# Fitting an antibody to the helix and loops of a SpoVT-AbrB domain protein

A lysine sits in a loop between a helix and a strand, offering a partner both a positive charge and a long hydrocarbon stem. It belongs to our target, a SpoVT-AbrB domain-containing protein from Bacteroidia.

Target sequence: MNNQANAIKPVTKISIPATLLAIKVGETVRIPSRTIRAGSIRAAASRLEQAKRARFIVTEQGFVNETQVTRLK

The binder is an antibody Fv with a heavy chain (HC) and a light chain (LC), each numbered sequentially.

Starting design: VH: EVQLVQSGAEVKKPGSSVKVSCKASGGTIRFYHISWVRQAPGQGLEWMGAILPIFGLINYAQKFQGRVTITADESTSTAYMELSSLRSEDTAVYYCARHNNDDDSLAYWGQGTLVTVSS VL: NFMLTQPHSVSESPGKTVTISCTRSSGSISSGLVQWYQQRPGSAPTTVIYEDDKRPSGVPDRFSGSIDSSSNSASLTISGLKTEDEADYYCQSRGSSPNIEVFGGGTKLTVL

The two are predicted to dock like this:
Amino acid sequence: MNNQANAIKPVTKISIPATLLAIKVGETVRIPSRTIRAGSIRAAASRLEQAKRARFIVTEQGFVNETQVTRLK
Amino acid sequence: EVQLVQSGAEVKKPGSSVKVSCKASGGTIRFYHISWVRQAPGQGLEWMGAILPIFGLINYAQKFQGRVTITADESTSTAYMELSSLRSEDTAVYYCARHNNDDDSLAYWGQGTLVTVSS
Amino acid sequence: NFMLTQPHSVSESPGKTVTISCTRSSGSISSGLVQWYQQRPGSAPTTVIYEDDKRPSGVPDRFSGSIDSSSNSASLTISGLKTEDEADYYCQSRGSSPNIEVFGGGTKLTVL
Repeated sequence: MNNQANAIKPVTKISIPATLLAIKVGETVRIPSRTIRAGSIRAAASRLEQAKRARFIVTEQGFVNETQVTRLK
Repeated sequence: EVQLVQSGAEVKKPGSSVKVSCKASGGTIRFYHISWVRQAPGQGLEWMGAILPIFGLINYAQKFQGRVTITADESTSTAYMELSSLRSEDTAVYYCARHNNDDDSLAYWGQGTLVTVSS
Repeated sequence: NFMLTQPHSVSESPGKTVTISCTRSSGSISSGLVQWYQQRPGSAPTTVIYEDDKRPSGVPDRFSGSIDSSSNSASLTISGLKTEDEADYYCQSRGSSPNIEVFGGGTKLTVL
């Protein structure tokens, strides 16, 4: 098929803060660590709270490789 | 502007399954809840369930649990709803709708897909 | 979880004002934001009110929404009725735990 090296399209960076803001208030998601590491989730959640944009509960519910996030605001 | 385009009308027999597609153009589905809402002839809107593709988060209305499967393919920006064990009361127009992230509104609606279940 | 109850039909003359109610069966109406959708025959619904009382761009200011905690209800008010307002109207609110969407039964507005 087409073998030409297409110009590398800019990859739309998936911002961790924007990803957390996709969670609706009152919603809980479980995020595999292979998708987003727990430390990065906690850092982004902290930054959003300091900016007064959102507030989350972030927990690793005893499952290895998974972070649970609940949006409060 | 995002547009949601659904697959065409289907005629099905009782006991079979139907799978309706909902393709988004002009935007991604990855970060948005995609709901499925049906409307039987002369009846009101009935929420069936939703998916948030980035997290694989799926919620179903209790009435449809066990019969409905909602999926998404982010590479094609397409959501799917499959309803199994069809009965005549499943005859309806099936809509997909994309939520806004900053409110609870269903801001963008597909054109609807008529599914007719008849023997 | 809860139900949203609307009158089955309402009618009113052009130029007049109509109010469509949406009563929540359990829990507070204020615990979830209320949206209102207009649906004309053969068409998909469109939003006329979101977040209780806000209008999307392009929706006339004669459409308004309100919440009444004492009756545990939301209302859609359409003033200066026009014949093109004849449609079905649905309220919708979100349940918390689990996250579900609840629609009212719908109200057929006839403009006579």

Each mutant is built from and compared with the best so far, called the working design. All structures and binding effects here are computed, reflecting a model's judgment of the interface rather than a measurement.

## Around the heavy-chain loops

What does HC D104Y do in CDR-H3? Prediction: computed binding goes down. An acid gives way to an aromatic ring, but neither the start nor this mutant can be placed reliably on the target, so contacts cannot explain the drop.

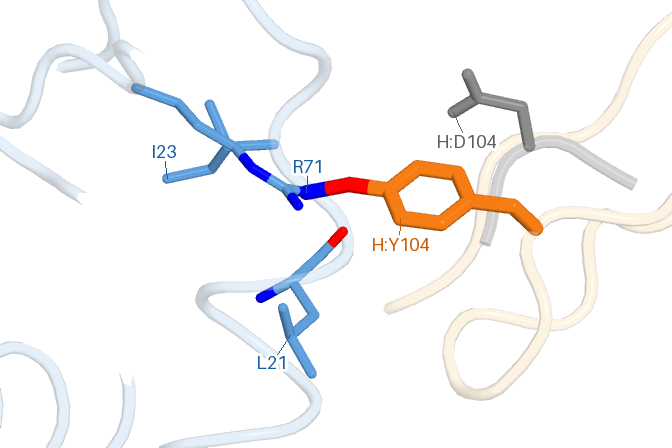
HC D104Y near target L21, I23 and R71, with the old binder laid onto the new pose; old side chains are gray, new ones orange and target residues blue. Dashes in these pictures mark polar contacts in a single prediction; only those that persist from model to model count as bonds in the text.

How about HC N100E and N101W in CDR-H3, with LC N99L in CDR-L3? Prediction: the effect is negative. Three small amides become an acid and two hydrophobic groups, and the binding mode remains uncertain.

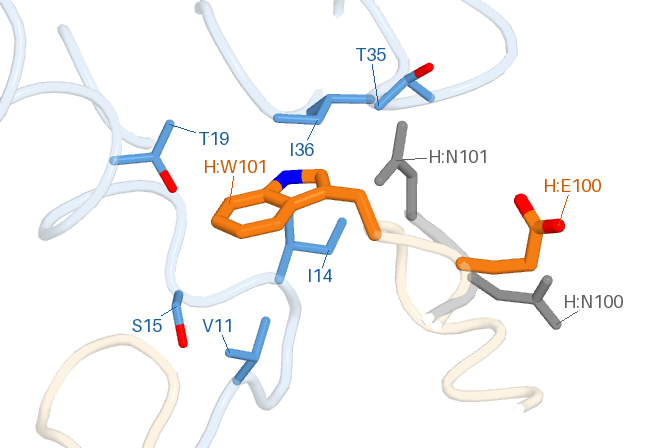
HC N101W and N100E near target V11, I14, S15, T19, T35 and I36.

Does shrinking a CDR-H2 side chain with HC F55V matter? Prediction: there is little change. With either ring or branch, the antibody has no dependable placement. The start remains the working design.

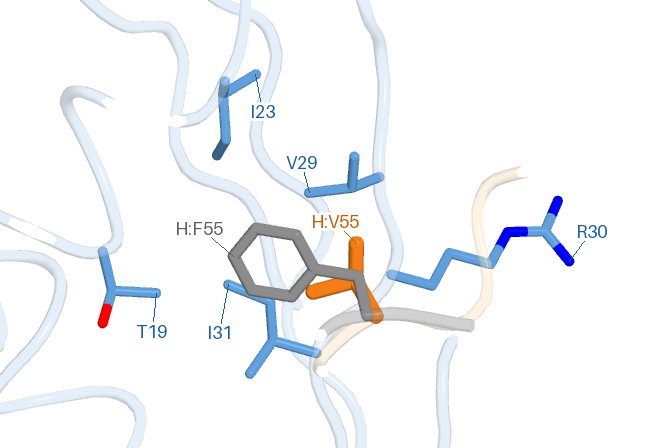
HC F55V near target T19, I23, V29, R30 and I31.

What if HC F31Y adds a hydroxyl in CDR-H1? Prediction: the modelled interface improves greatly. The antibody now has a defined pose, in which HC Y31 hydrogen-bonds to the backbone of target S15 and rests against S15, A18 and T19. The hydroxyl probably anchors the ring where the target's loop meets its helix. This becomes the working design.

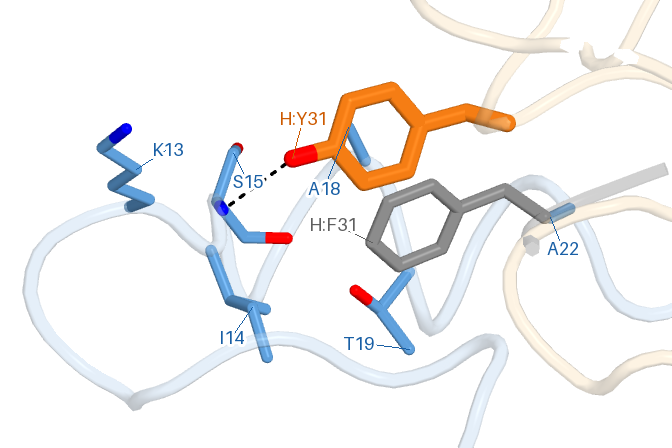
HC F31Y near target S15, A18 and T19.

## Beside target E27

What comes of LC S97R in CDR-L3? Prediction: computed binding holds about level. Neither serine nor arginine keeps a consistent contact with the target, which may be why. The swap is set aside.

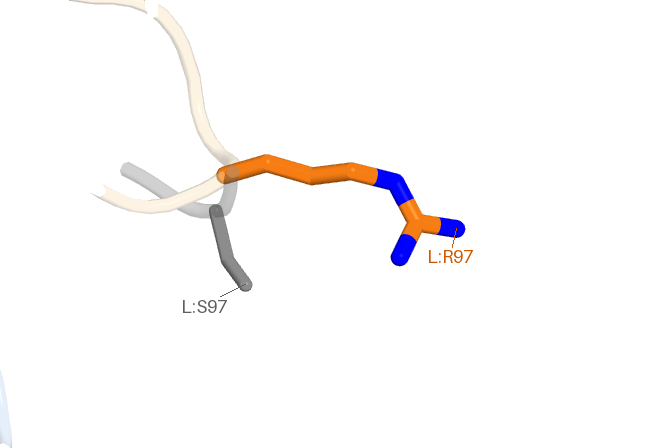
LC S97R, with no target residue close enough to draw.

And LC S97R paired with HC L57I in CDR-H2? Prediction: the effect is positive. HC 57 loses a faint contact with target E27, while LC R97 now grazes that acid. Since S97R alone is neutral, the isoleucine or the pairing may be responsible, though these marginal contacts do not explain the gain. Both swaps are carried forward.

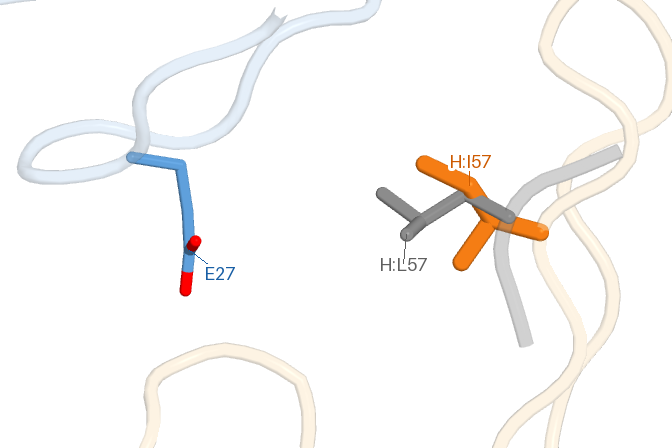
HC L57I near target E27.

## Where CDR-H1 meets the helix

What happens with HC Y31L, H33Y and I54A? Prediction: computed binding falls sharply, and the pose becomes uncertain. Leucine cannot supply the tyrosine's hydrogen bond to target S15. However, HC H33 also lies against target K24, and HC I54 brushes T19 and A22, so the blame may be shared.

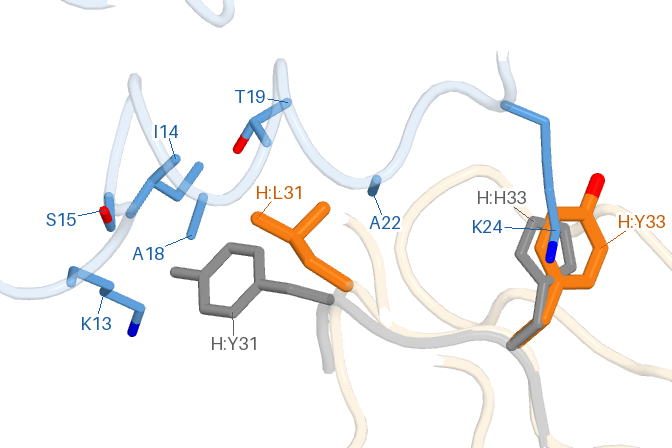
HC Y31L and H33Y laid onto the earlier pose, near target S15, A18, T19 and K24.

How do HC Y31F and H33A fare with LC P98A? Prediction: the effect is strongly negative, leaving no reliable placement. Phenylalanine keeps the ring but lacks the hydroxyl. The alanines trim side chains that otherwise meet target K24 and E27, plausibly weakening three contact points at once.

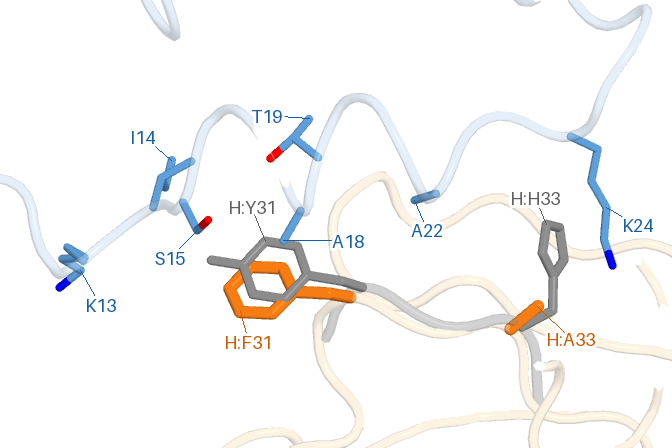
HC Y31F and H33A laid onto the earlier pose, near target S15, A18, T19 and K24.

What about HC Y31E with HC I54Y? Prediction: the modelled interface deteriorates badly and loses its defined pose. Glutamate puts a charge where a ring covers target A18 and T19. Tyrosine at HC 54 may also crowd the helix, which isoleucine only skims. The working design stands.

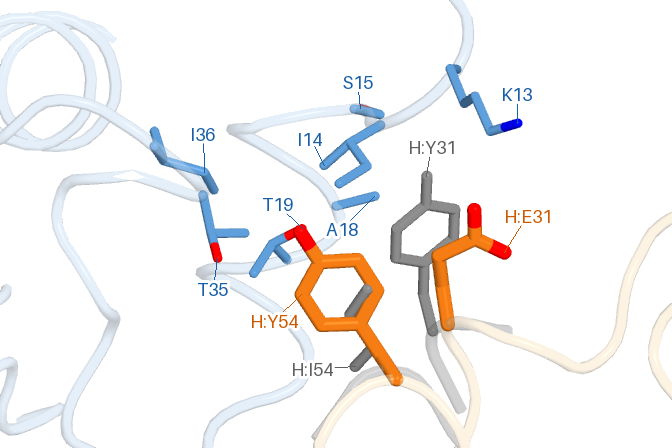
HC Y31E and I54Y laid onto the earlier pose, near target S15, A18, T19, T35 and I36.

## CDR-L3 and the lysine loop

What does LC R94W do alone? Prediction: computed binding goes down. Arginine lies along target K24 and hydrogen-bonds to the backbone of V25. Tryptophan keeps the K24 contact but drops the bond, suggesting that bulk cannot replace a long, flexible hydrogen-bond donor here.

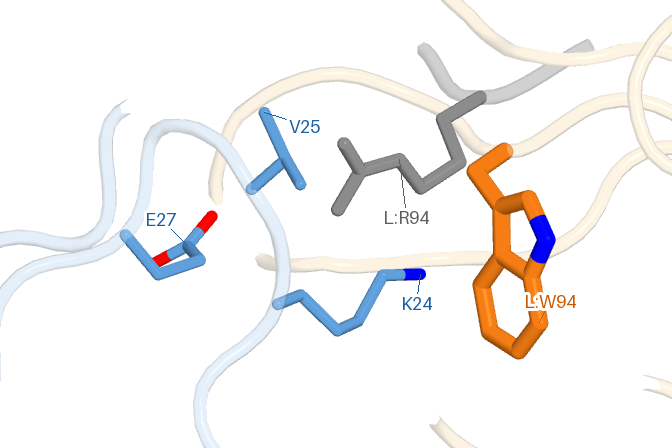
LC R94W near target K24, V25 and E27.

What if HC Y31K joins LC R94L and N99Y? Prediction: this mutant is expected to bind far worse, and it docks differently. HC K31 merely grazes target I14. LC L94 trades the K24 and V25 contacts for a backbone hydrogen bond to target R53, and LC 99 moves from the fringe of K24 and E27 onto L21 and A22. The new contacts apparently cannot make up for the old.

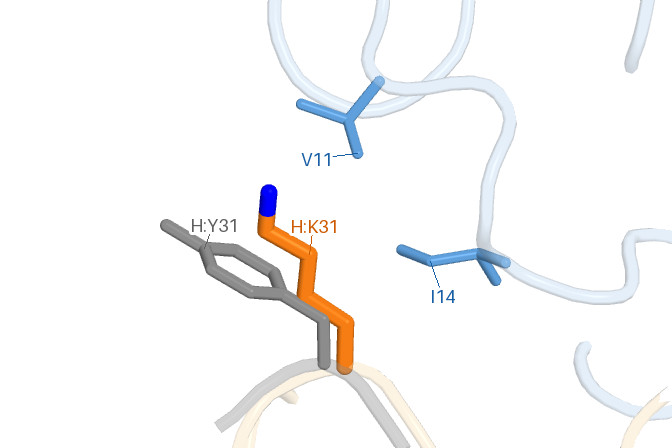
HC Y31K near target V11 and I14, with the old binder laid onto the new pose.

How about HC Y31F with LC R94P and N99M? Prediction: computed binding drops steeply, with no trustworthy pose. The groups that bond to the target backbone at S15 and V25 are both gone, and proline may also distort CDR-L3.

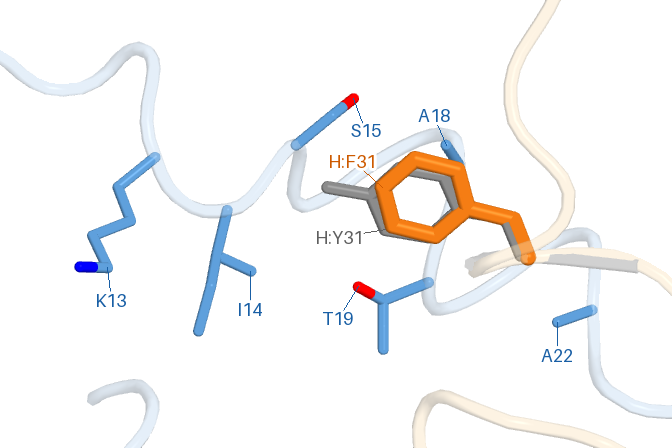
HC Y31F laid onto the earlier pose, near target S15, A18 and T19.

## CDR-H3 and its neighbors

What follows from HC Y31L and H99G plus LC E101Y? Prediction: the effect is heavily negative, and the placement is unresolved. In the working design, HC H99 hydrogen-bonds to and presses against target K24, which LC E101 lightly touches. Glycine removes that histidine's side chain, probably compounding the loss of HC Y31.

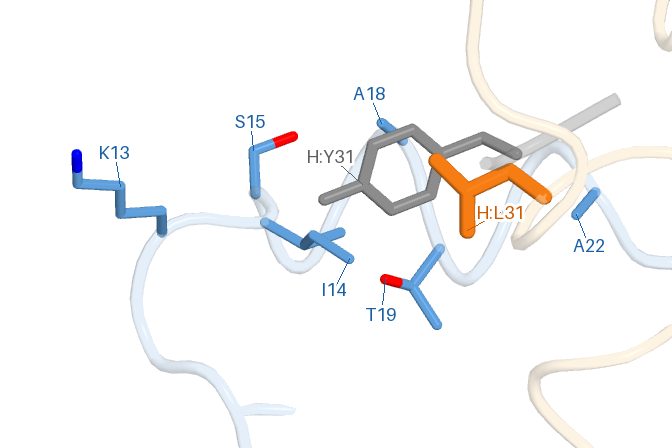
HC Y31L near target S15, A18 and T19.

What of the chemically modest pair HC N101D and LC R94K? Prediction: the modelled interface deteriorates severely, and no clear pose survives even with HC Y31 intact. HC N101 normally meets target L21 and makes a backbone hydrogen bond to R71. A charge may sit poorly beside that leucine, or lysine may fail to reproduce arginine's bond to target V25.

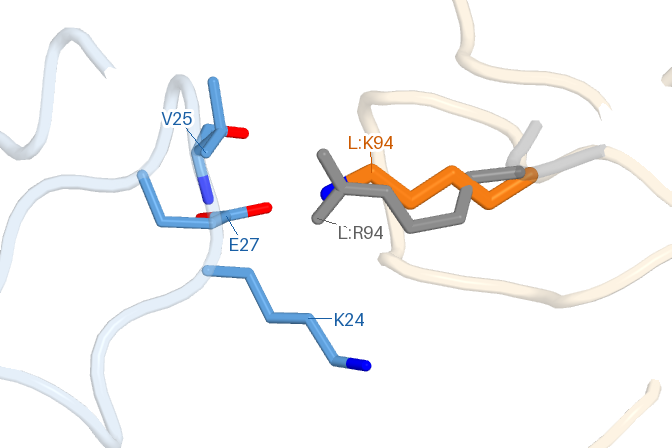
LC R94K laid onto the earlier pose, near target K24, V25 and E27.

Where do HC Y31L, F55V and D102N lead? Prediction: computed binding is much lower, with the pose in doubt. Besides losing the tyrosine, the mutant shrinks HC F55, which covers target T19, I23, V29 and I31, and neutralizes HC D102, the salt-bridge partner of target R53. F55V alone is neutral in the poorly placed start, so its share here is unclear.

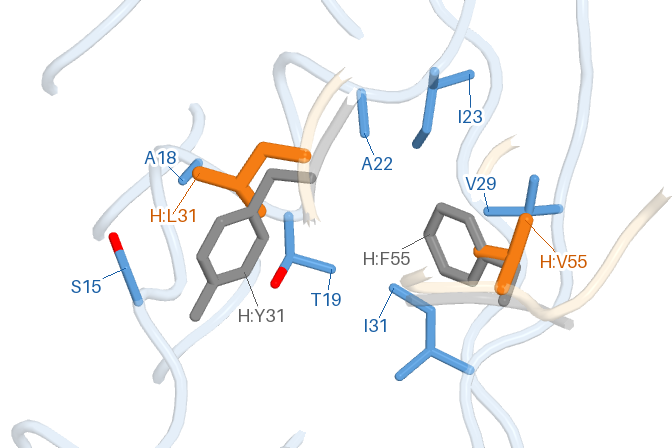
HC Y31L and F55V laid onto the earlier pose, near target S15, T19, I23, V29 and I31.

What do three aromatic swaps, HC R30F, N101F and D102Y, bring? Prediction: a large negative effect and no settled placement. HC R30 only skims target K13 and I14. Losing the salt bridge to target R53 or crowding L21 may matter more, but no swap is isolated.

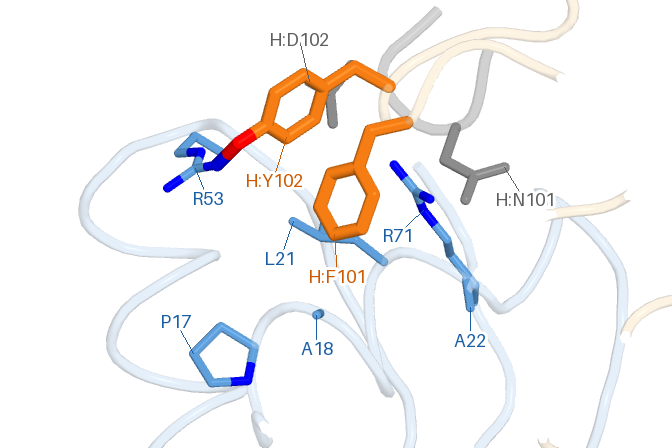
HC N101F and D102Y near target L21, R53 and R71.

How do HC H33S and N101H fare with LC E101L? Prediction: the modelled interface improves. HC S33 hydrogen-bonds to target K24, where histidine simply leans on it. HC H101 keeps the L21 contact without the backbone bond to R71, and LC L101 makes no lasting contact.

Elsewhere, HC D102 gains a salt bridge to target R71, HC D104 settles against K24, and HC F55 picks up A22 as HC L52 releases it. Better pairing with the target's positive charges may explain the gain, though no single swap can claim it. All three are kept.

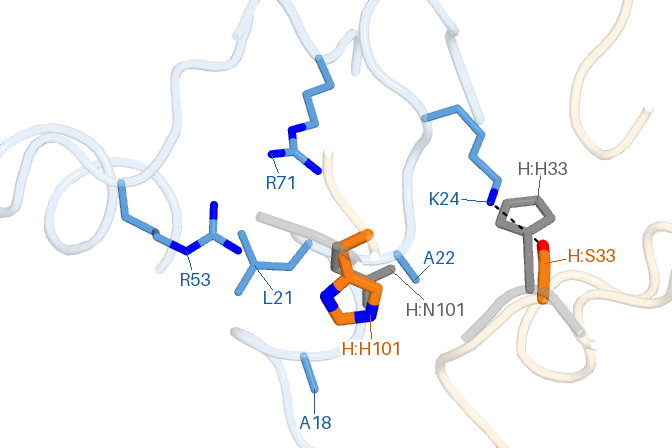
HC N101H and H33S near target L21, K24, R53 and R71.

## The whole interface

The best design carries HC F31Y, H33S, L57I and N101H with LC S97R and E101L. It is predicted to bind far better than the start, with moderate confidence in the modelled interface.

Final design: VH: EVQLVQSGAEVKKPGSSVKVSCKASGGTIRYYSISWVRQAPGQGLEWMGAILPIFGIINYAQKFQGRVTITADESTSTAYMELSSLRSEDTAVYYCARHNHDDDSLAYWGQGTLVTVSS VL: NFMLTQPHSVSESPGKTVTISCTRSSGSISSGLVQWYQQRPGSAPTTVIYEDDKRPSGVPDRFSGSIDSSSNSASLTISGLKTEDEADYYCQSRGSRPNILVFGGGTKLTVL

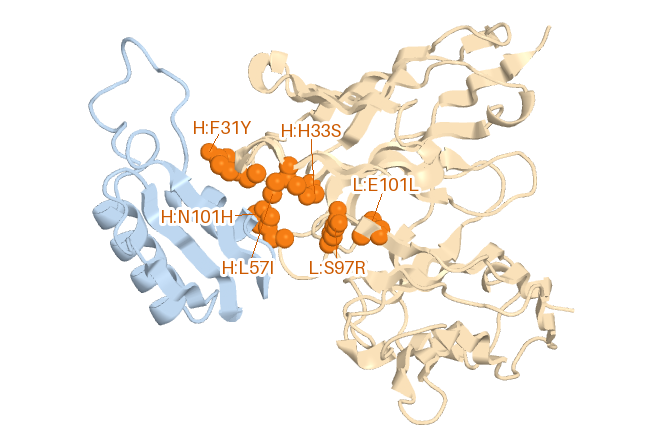
The final complex, with the target pale blue, the binder pale orange and side chains that differ from the start as orange spheres.

The predictions favor two hydrogen bonds to the target backbone: tyrosine at HC 31 for S15, and arginine at LC 94 for V25. Single swaps support both choices.

The other preferences rest on combined swaps and modelled contacts. Target K24 suits a small hydrogen-bonding side chain at HC 33 and aspartate at HC 104, while R53 and R71 pair with aspartate at HC 102. Phenylalanine at HC 55 covers the largely nonpolar patch of target T19, A22, I23 and V29. Histidine at HC 101 meets target L21, and proline at LC 98 meets E27.

The predictions argue against replacing HC Y31 or LC R94, and against stripping the charge from HC D102 or D104. They favor a binder that lays rings against the helix and gives the neighboring backbone and basic side chains polar partners.